Scientist: Which surface does this 64-residue minibinder cover on its target, an exosome protein from Nitrososphaerota?

The target sequence, possibly a single domain, is: MRVLSVTARAICHATEDEGKVLKALENVLGSIDGARLRREQLTGHYGDPIRLFTLELLDEDKARAVLENLKRSLSVPEKLTLVSEAFEDKGGEGILYVRLDKQCAYLGRLKLSERDAIRLEVRIVGSLDDLKEEMGVQ

The starting binder is: MEKKVIFDFFNKNGKLISTEEYNEETGKKVLDILKKMAAKGFVKLELDKEDEDGLEIRYRVYLK

Structure prediction before any mutation:
């Protein structure tokens, strides 16, 4: 199984510290050196200004390290949720969609979250069975 | 008095690989997740033990 890339996105609300959001992203990715960072100014649902950070890791070794960090940091129920519900399998490749708590990530911990999350897209060459074995949930 | 919910995870070879303990609130959420996974064929979920005073409930989770 190969890990091709990881794209990470997070919203920084007007009341949030940009440096803390970027630190949370760095903790998830392990290193942002050589990653492509894009900043976008957006308008939120209530007209408030928000910033969207997008980081893209194209280095396969660093991308694999992100998946390995998920494996060792998430609980078994969380890993089961990812392989059962969050993997878009297309027969020989796919995308694993991961949503992580921003506050936990800032503190150096990985935890799945549905709300105001860091959104990861992990691009993989492999099957669902390959992912289950890689994540240690088989 | 706070109720504990404990899950023992076994790999496909029957080896215990993790034991995870939660409070009652989180344990109910984890149980719901594991029931969904069982329905999808990812695990087999079994009640192992429940204390008569209701302070501990323990499940076995077999990965497939």
């Amino acid at each position: 199984m190969r890990v091709l890339s990881v794209t990470a996105r997070a919203i920084c609300h007007a009341t949030e510290d940009e440096g803390k959001v970027l630190k949370a992203l760095e903790n998830v990715l392990g290193s942002i050196d050589g990653a492509r960072l894009r900043r976008e100014q957006l308008t939120g649902h209530y007209g408030d200004p928000i910033r969207l950070f997008t980081l893209e890791l194209l280095d396969e070794d660093k991308a694999r390290a992100v998946l390995e960090n998920l494996k060792r940091s998430l609980s078994v129920p969380e890993k089961l949720t990812l392989v059962s519900e969050a993997f878009e399998d297309k027969g020989g490749e796919g995308i694993l969609y991961v949503r992580l708590d921003k506050q936990c990530a800032y503190l150096g911990r990985l935890k799945l979250s549905e709300r105001d999350a860091i959104r990861l897209e992990v691009r993989i060459v492999g099957s669902l069975d390959d992912l289950k074995e890689e994540m240690g949930v088989q | 008095m706070e109720k504990k919910v404990i899950f023992d995870f076994f790999n496909k070879n029957g080896k215990l690989i993790s034991t995870e303990e939660y409070n009652e609130e989180t344990g109910k959420k984890v149980l719901d997740i594991l029931k969904k996974m069982a329905a999808k064929g990812f695990v087999k979920l079994e009640l192992d033990k429940e204390d008569e005073d209701g302070l501990e409930i323990r499940y076995r989770v077999y990965l497939k």

Colleague: It covers a helical stretch from target V76 to E85, plus the region from K132 to the C-terminal Q138. All the structures and binding outcomes here are computed predictions, not measurements.

Scientist: The first trial is E20D+L55K, in the binder's second strand and a loop. What happens?

Colleague: The pair is predicted to bind better and becomes the incumbent, the design that further substitutions build on. Binder E20 rests against target S75 and hydrogen-bonds to the backbone of V76, while the shorter D20 only grazes S75, V76 and P77. Position 55 has no stable contact either way. These contacts don't explain the gain, and neither substitution can take sole credit.

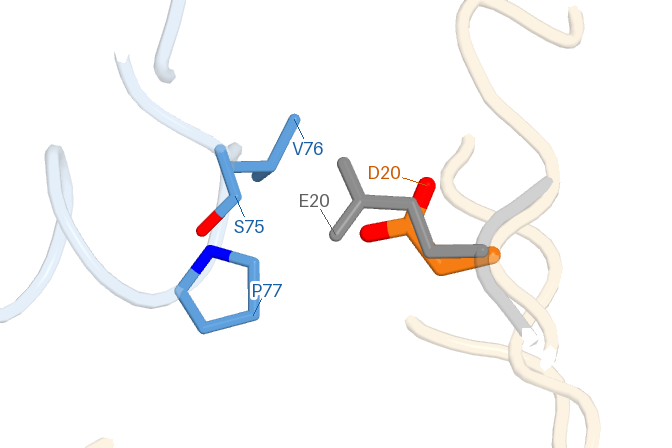
E20D beside target S75, V76 and P77, with the old side chain gray, the new one orange and target residues blue. Throughout, dashed lines are the polar contacts of just the one model drawn; only those that persist from model to model count as bonds in the text.

Scientist: What about V30F, in the binder's first helix?

Colleague: Predicted binding is about the same, so V30 stays. Valine already meets target P77. The ring adds S75, and binder I33 and L34 settle against P77, but binder K29 also approaches target K111. Repulsion between those lysines may offset the extra packing.

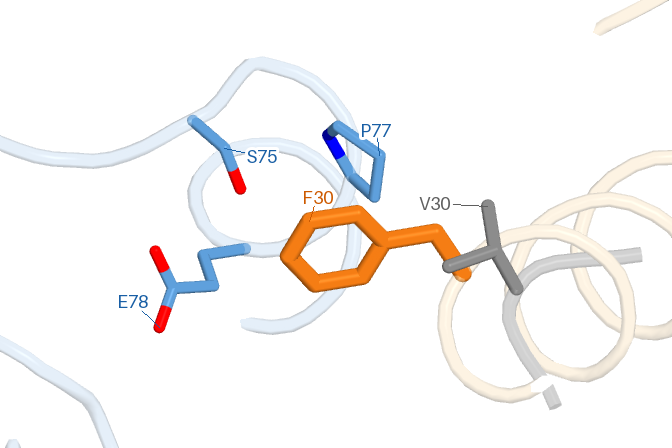
V30F with target S75, P77 and E78.

Scientist: And F9Y+I33A, in the first strand and that helix?

Colleague: That design is predicted to bind far worse. In the incumbent, F9 lies against target V76 and P77, and I33 brushes P77 and T81. The variant cannot be placed reliably, so its contacts are unknown, and either substitution could be responsible.

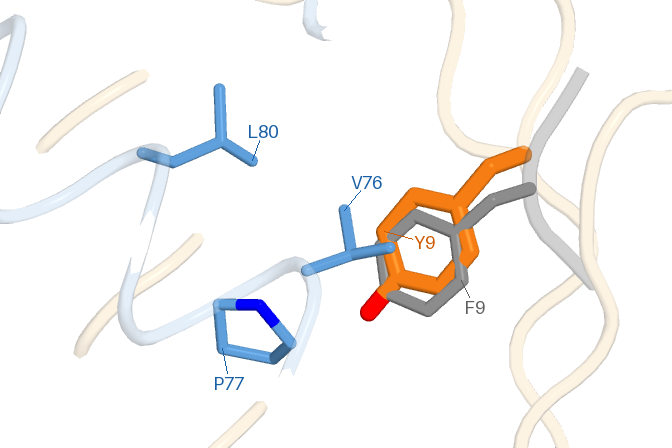
F9Y with target V76, P77 and L80.

Scientist: How does K40Y, further along the helix, fare?

Colleague: It is predicted to bind worse. Binder K40 forms a salt bridge with target E85. Tyrosine still leans on that glutamate but offers no positive charge, which may account for some of the loss.

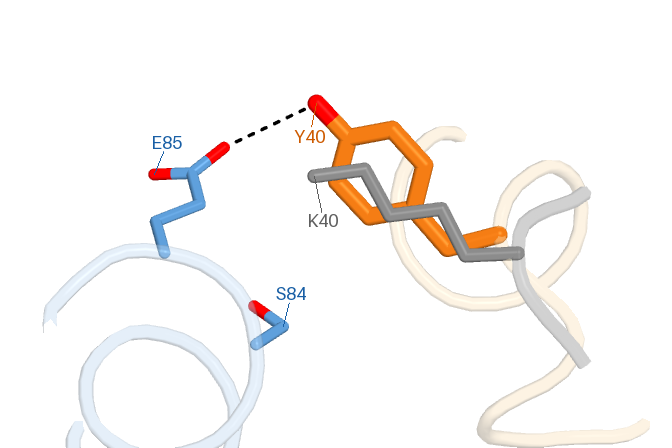
K40Y near target S84 and E85.

Scientist: What does L63Y do in the fourth strand?

Colleague: Predicted binding is far worse. Binder L63 nestles among target L80, V137 and Q138, whereas the tyrosine variant has no dependable bound arrangement. A larger, rigid ring with a polar tip probably suits this largely nonpolar spot poorly.

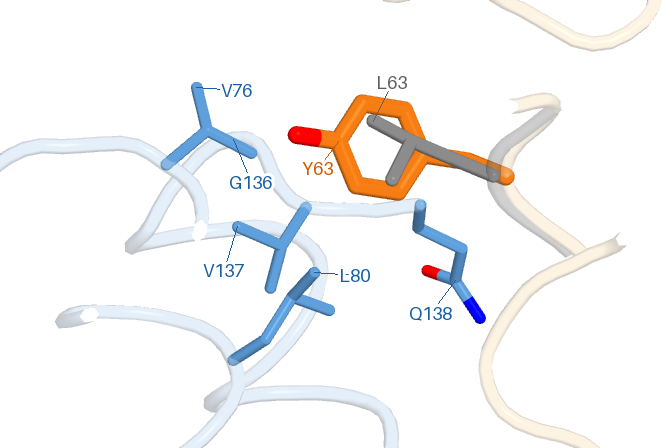
L63Y laid onto the earlier design's pose, with target V76, L80, G136, V137 and Q138.

Scientist: Back in the helix, what about M37V?

Colleague: This one is predicted to bind better and joins the incumbent. M37 reaches target L80 and S84, while valine keeps only L80. Elsewhere, binder F42 gains contact with target L128, and binder K36 loses its salt bridge to target E85. The smaller side chain may let the neighboring loop seat F42 more deeply.

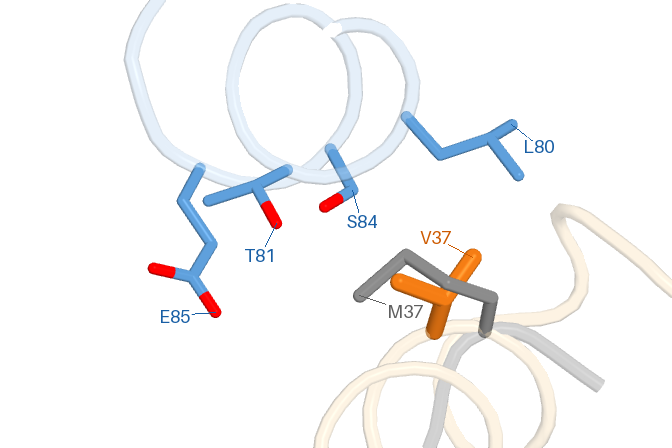
M37V with target L80, T81, S84 and E85.

Scientist: How about F9I+K64L, which also changes the binder's last residue?

Colleague: Together they are predicted to bind worse. Isoleucine retains target V76 but loses P77. Binder K64 has a backbone hydrogen bond to target K132, whereas L64 only skims K132 and Q138. Either loss could matter, and this trial cannot separate them.

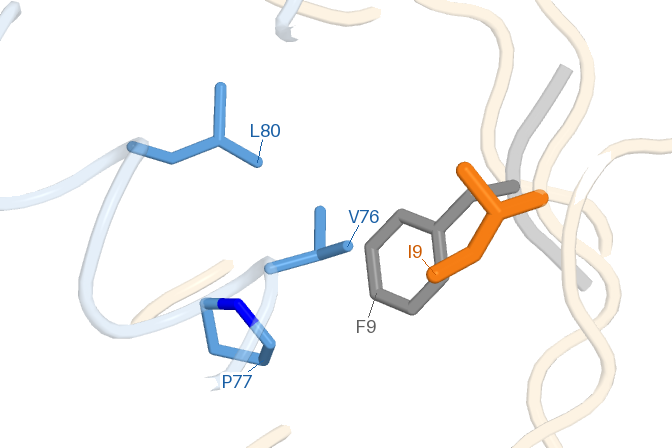
F9I beside target V76, P77 and L80.

Scientist: And M1P, at the other end of the chain?

Colleague: It is predicted to bind about equally well, and the incumbent stands. Neither residue at this loop position keeps in touch with the target, which fits the lack of effect.

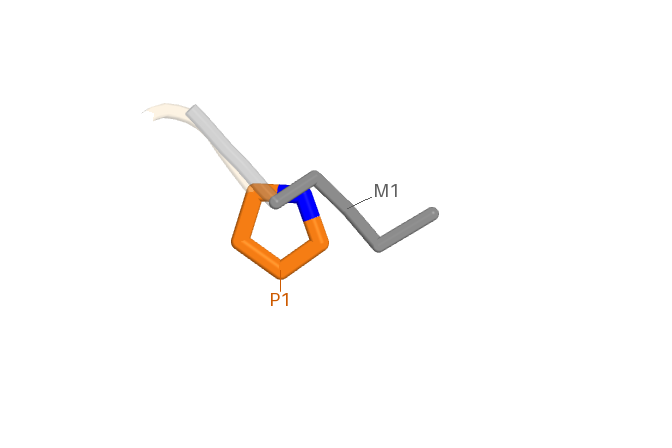
M1P, with no target residue close enough to draw.

Scientist: What comes of T26E, in the first helix?

Colleague: The design is predicted to bind better, so E26 is carried forward. Neither threonine nor glutamate has a lasting contact with the target, so the interface gives no explanation. Glutamate generally suits helices better than threonine and might steady the binder, but that is an inference.

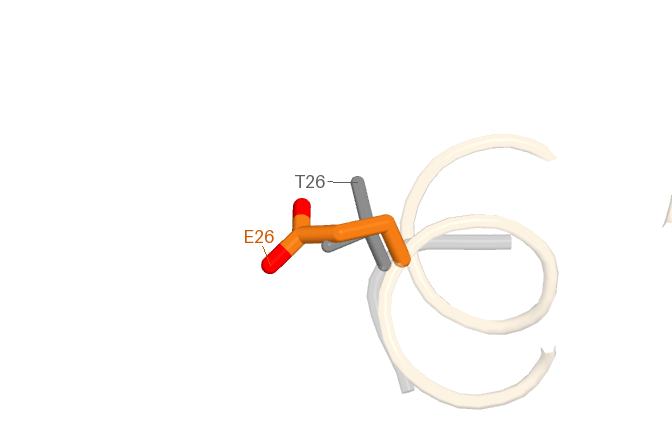
T26E, with no target residue within drawing range.

Scientist: What about L34A, in the same helix?

Colleague: It is predicted to bind far worse. L34 makes only glancing contact with target L80, and alanine loses even that. So small a contact hardly explains the drop. Perhaps leucine supports the binder's own core and holds the helix in position.

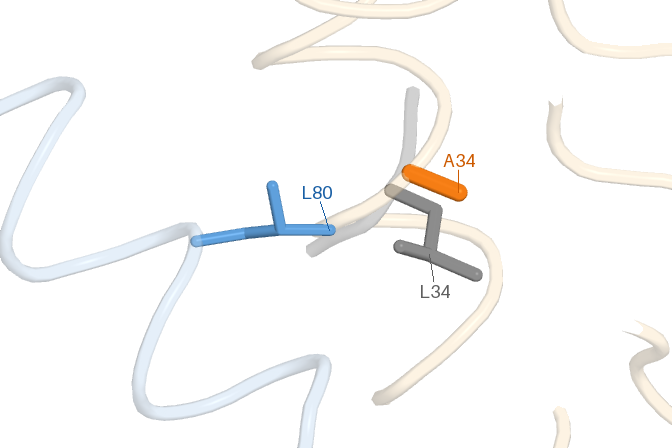
L34A near target L80.

Scientist: Suppose the first strand takes F9H?

Colleague: Far worse binding is predicted. Histidine still lies against target V76 and P77, and binder K40 even gains a salt bridge with target E85. The likely trouble is chemical, since a smaller, polar ring is a poor partner for valine and proline even when it reaches them.

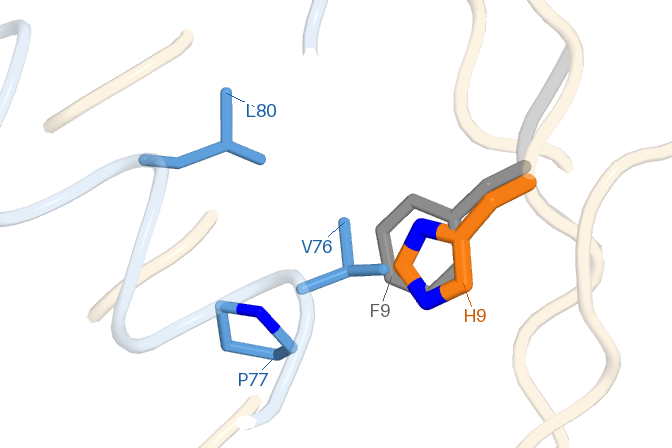
F9H with target V76, P77 and L80.

Scientist: How does K40Y do on the present incumbent?

Colleague: Here it is predicted to bind far worse. In this incumbent, K40 only brushes target S84 and E85, and tyrosine presses against E85. A broken salt bridge therefore can't be the whole story. Lysine may help through looser electrostatic attraction or through its flexibility.

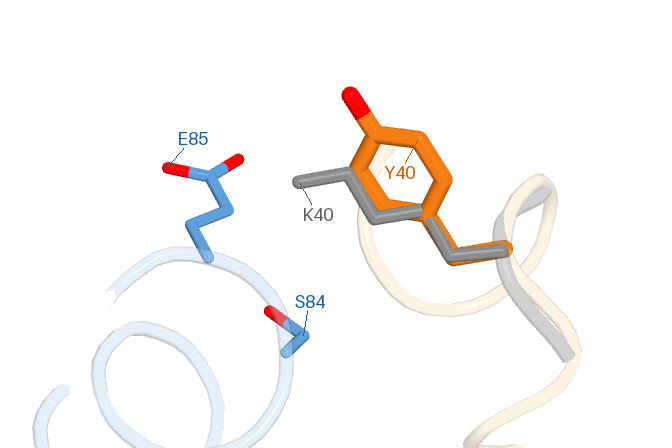
K40Y beside target S84 and E85.

Scientist: And I33W, in the middle of the helix?

Colleague: That substitution is predicted to bind far worse. I33 lightly touches target P77 and T81, while tryptophan covers P77, L80 and T81 and hydrogen-bonds to E85. Binder F9 gains target L80, and binder S18 gains V76. However, binder V30 loses P77 and V37 loses L80, suggesting that the bulky ring levers its helical neighbors off the target.

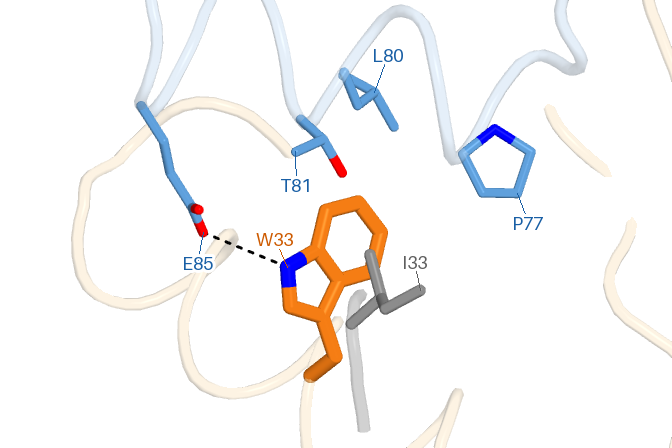
I33W with target P77, L80, T81 and E85.

Scientist: What if helix and strand change together, with I33V+L63Y?

Colleague: The combination is predicted to bind far worse. V33 sits more firmly on target P77 than I33 does, Y63 keeps leucine's partners L80, V137 and Q138, and binder K40 gains a salt bridge with target E85. Those contacts don't explain the drop. The earlier trial of L63Y alone points to tyrosine, though valine's share is unknown.

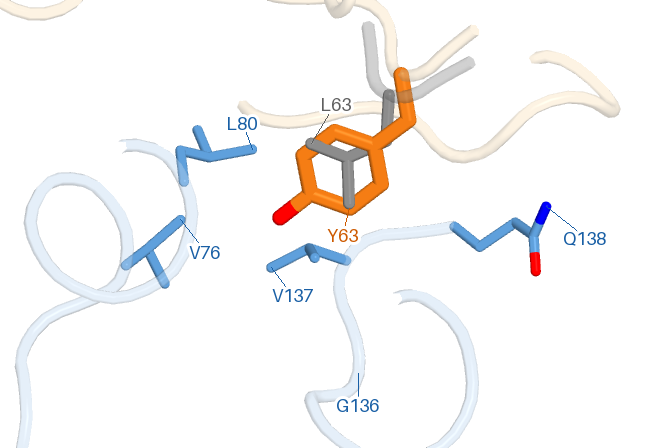
L63Y among target V76, L80, G136, V137 and Q138.

Scientist: What happens with F42A, in the loop after the helix?

Colleague: Predicted binding becomes far worse. F42 spans target V83, S84, L128 and K132, bridging the two helical parts of the site, while alanine scarcely reaches S84. Binder F9 picks up target L80, but that apparently cannot make up for the missing ring.

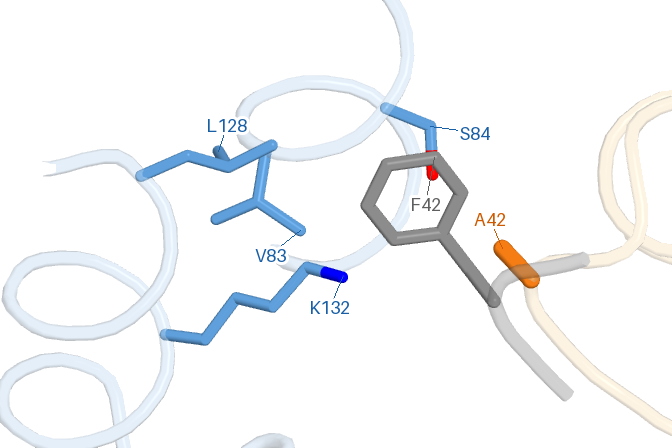
F42A with target V83, S84, L128 and K132.

Scientist: And F9L, in the first strand?

Colleague: Leucine there is predicted to bind far worse. It keeps target V76 but loses P77, and binder L63 comes away from target L80, although binder K40 gains a salt bridge to E85. Being hydrophobic seems insufficient at position 9, where the breadth of the phenyl ring probably matters too.

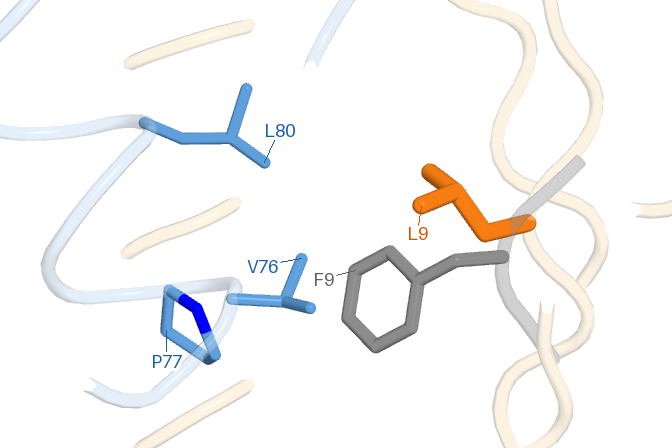
F9L near target V76, P77 and L80.

Scientist: How does the loop substitution K12F turn out?

Colleague: It is predicted to bind worse. Both side chains rest against target Q138, so the contacts leave the result unexplained. Lysine may simply suit the surroundings of that polar chain end better.

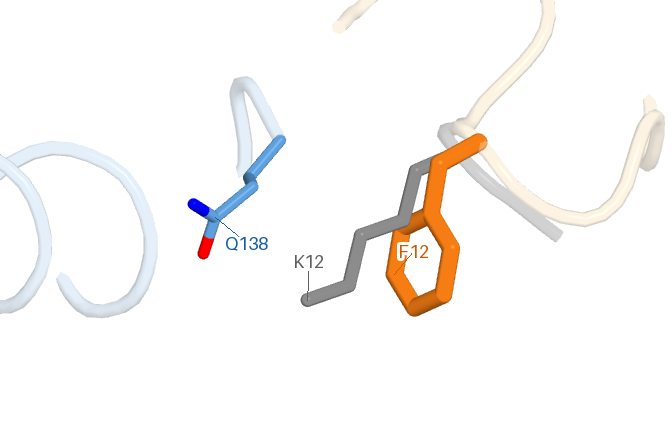
K12F beside target Q138.

Scientist: What about I33Q, in the helix?

Colleague: The prediction is for worse binding. Glutamine trades isoleucine's light touch on target P77 and T81 for closer packing against T81 and hydrogen bonds to T81 and E85, while binder F9 gains target L80. The new bonds may not repay the cost of stripping water from polar groups.

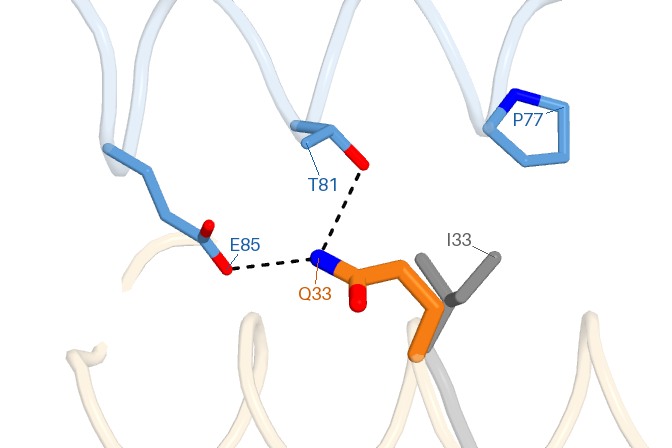
I33Q with target P77, T81 and E85.

Scientist: And K40N, near the helix's end?

Colleague: It is predicted to bind far worse. Asparagine, like lysine, only skims target S84 and E85, and binder F9 gains target L80, so direct contacts reveal little. As with tyrosine, a positive charge near E85 disappears, which is a plausible common cause.

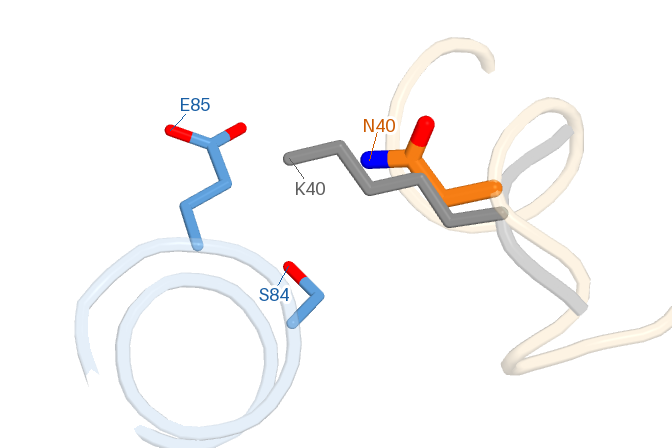
K40N near target S84 and E85.

Scientist: Which design is best overall?

Colleague: The incumbent carrying E20D+T26E+M37V+L55K. It is predicted to bind far better than the starting design, and its interface is modelled with confidence.

Its sequence is: MEKKVIFDFFNKNGKLISTDEYNEEEGKKVLDILKKVAAKGFVKLELDKEDEDGKEIRYRVYLK

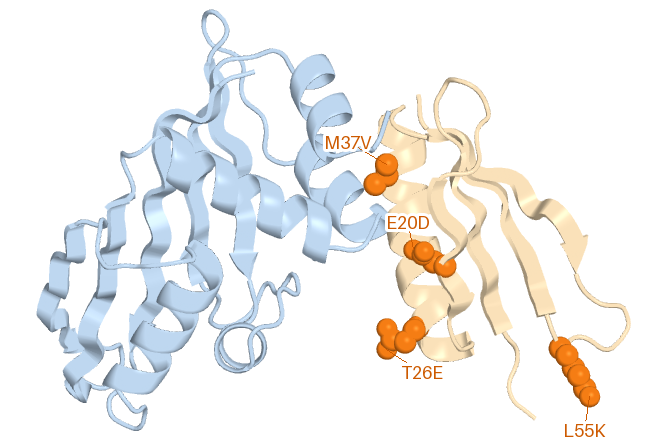
The whole final complex, with the target pale blue, the binder pale orange and side chains that differ from the start as orange spheres.

Scientist: So what does this target want from a binder?

Colleague: The predictions favor a closely fitted, mostly nonpolar face. Binder F9 covers target V76 and P77, binder F42 bridges V83, S84, L128 and K132, and binder L63 meets L80, V137 and Q138. Phenylalanine at 9 and 42 and leucine at 63 outperform the alternatives tried. Compact valines complete the face, with V30 on target P77 and V37 and the unvaried V43 on target L80.

Around that face, they favor keeping the binder's aliphatic I33 and L34, a lysine at 40 near target E85 and another at 12 near Q138. Away from close contact, they favor E26, and D20 with K55 as a pair. They argue against shrinking F42 or L34 to alanine, putting polar or aliphatic residues at 9, tyrosine at 63, bulky or polar residues at 33, and removing the charge at 40. Extra contacts alone are no reason to expect better binding.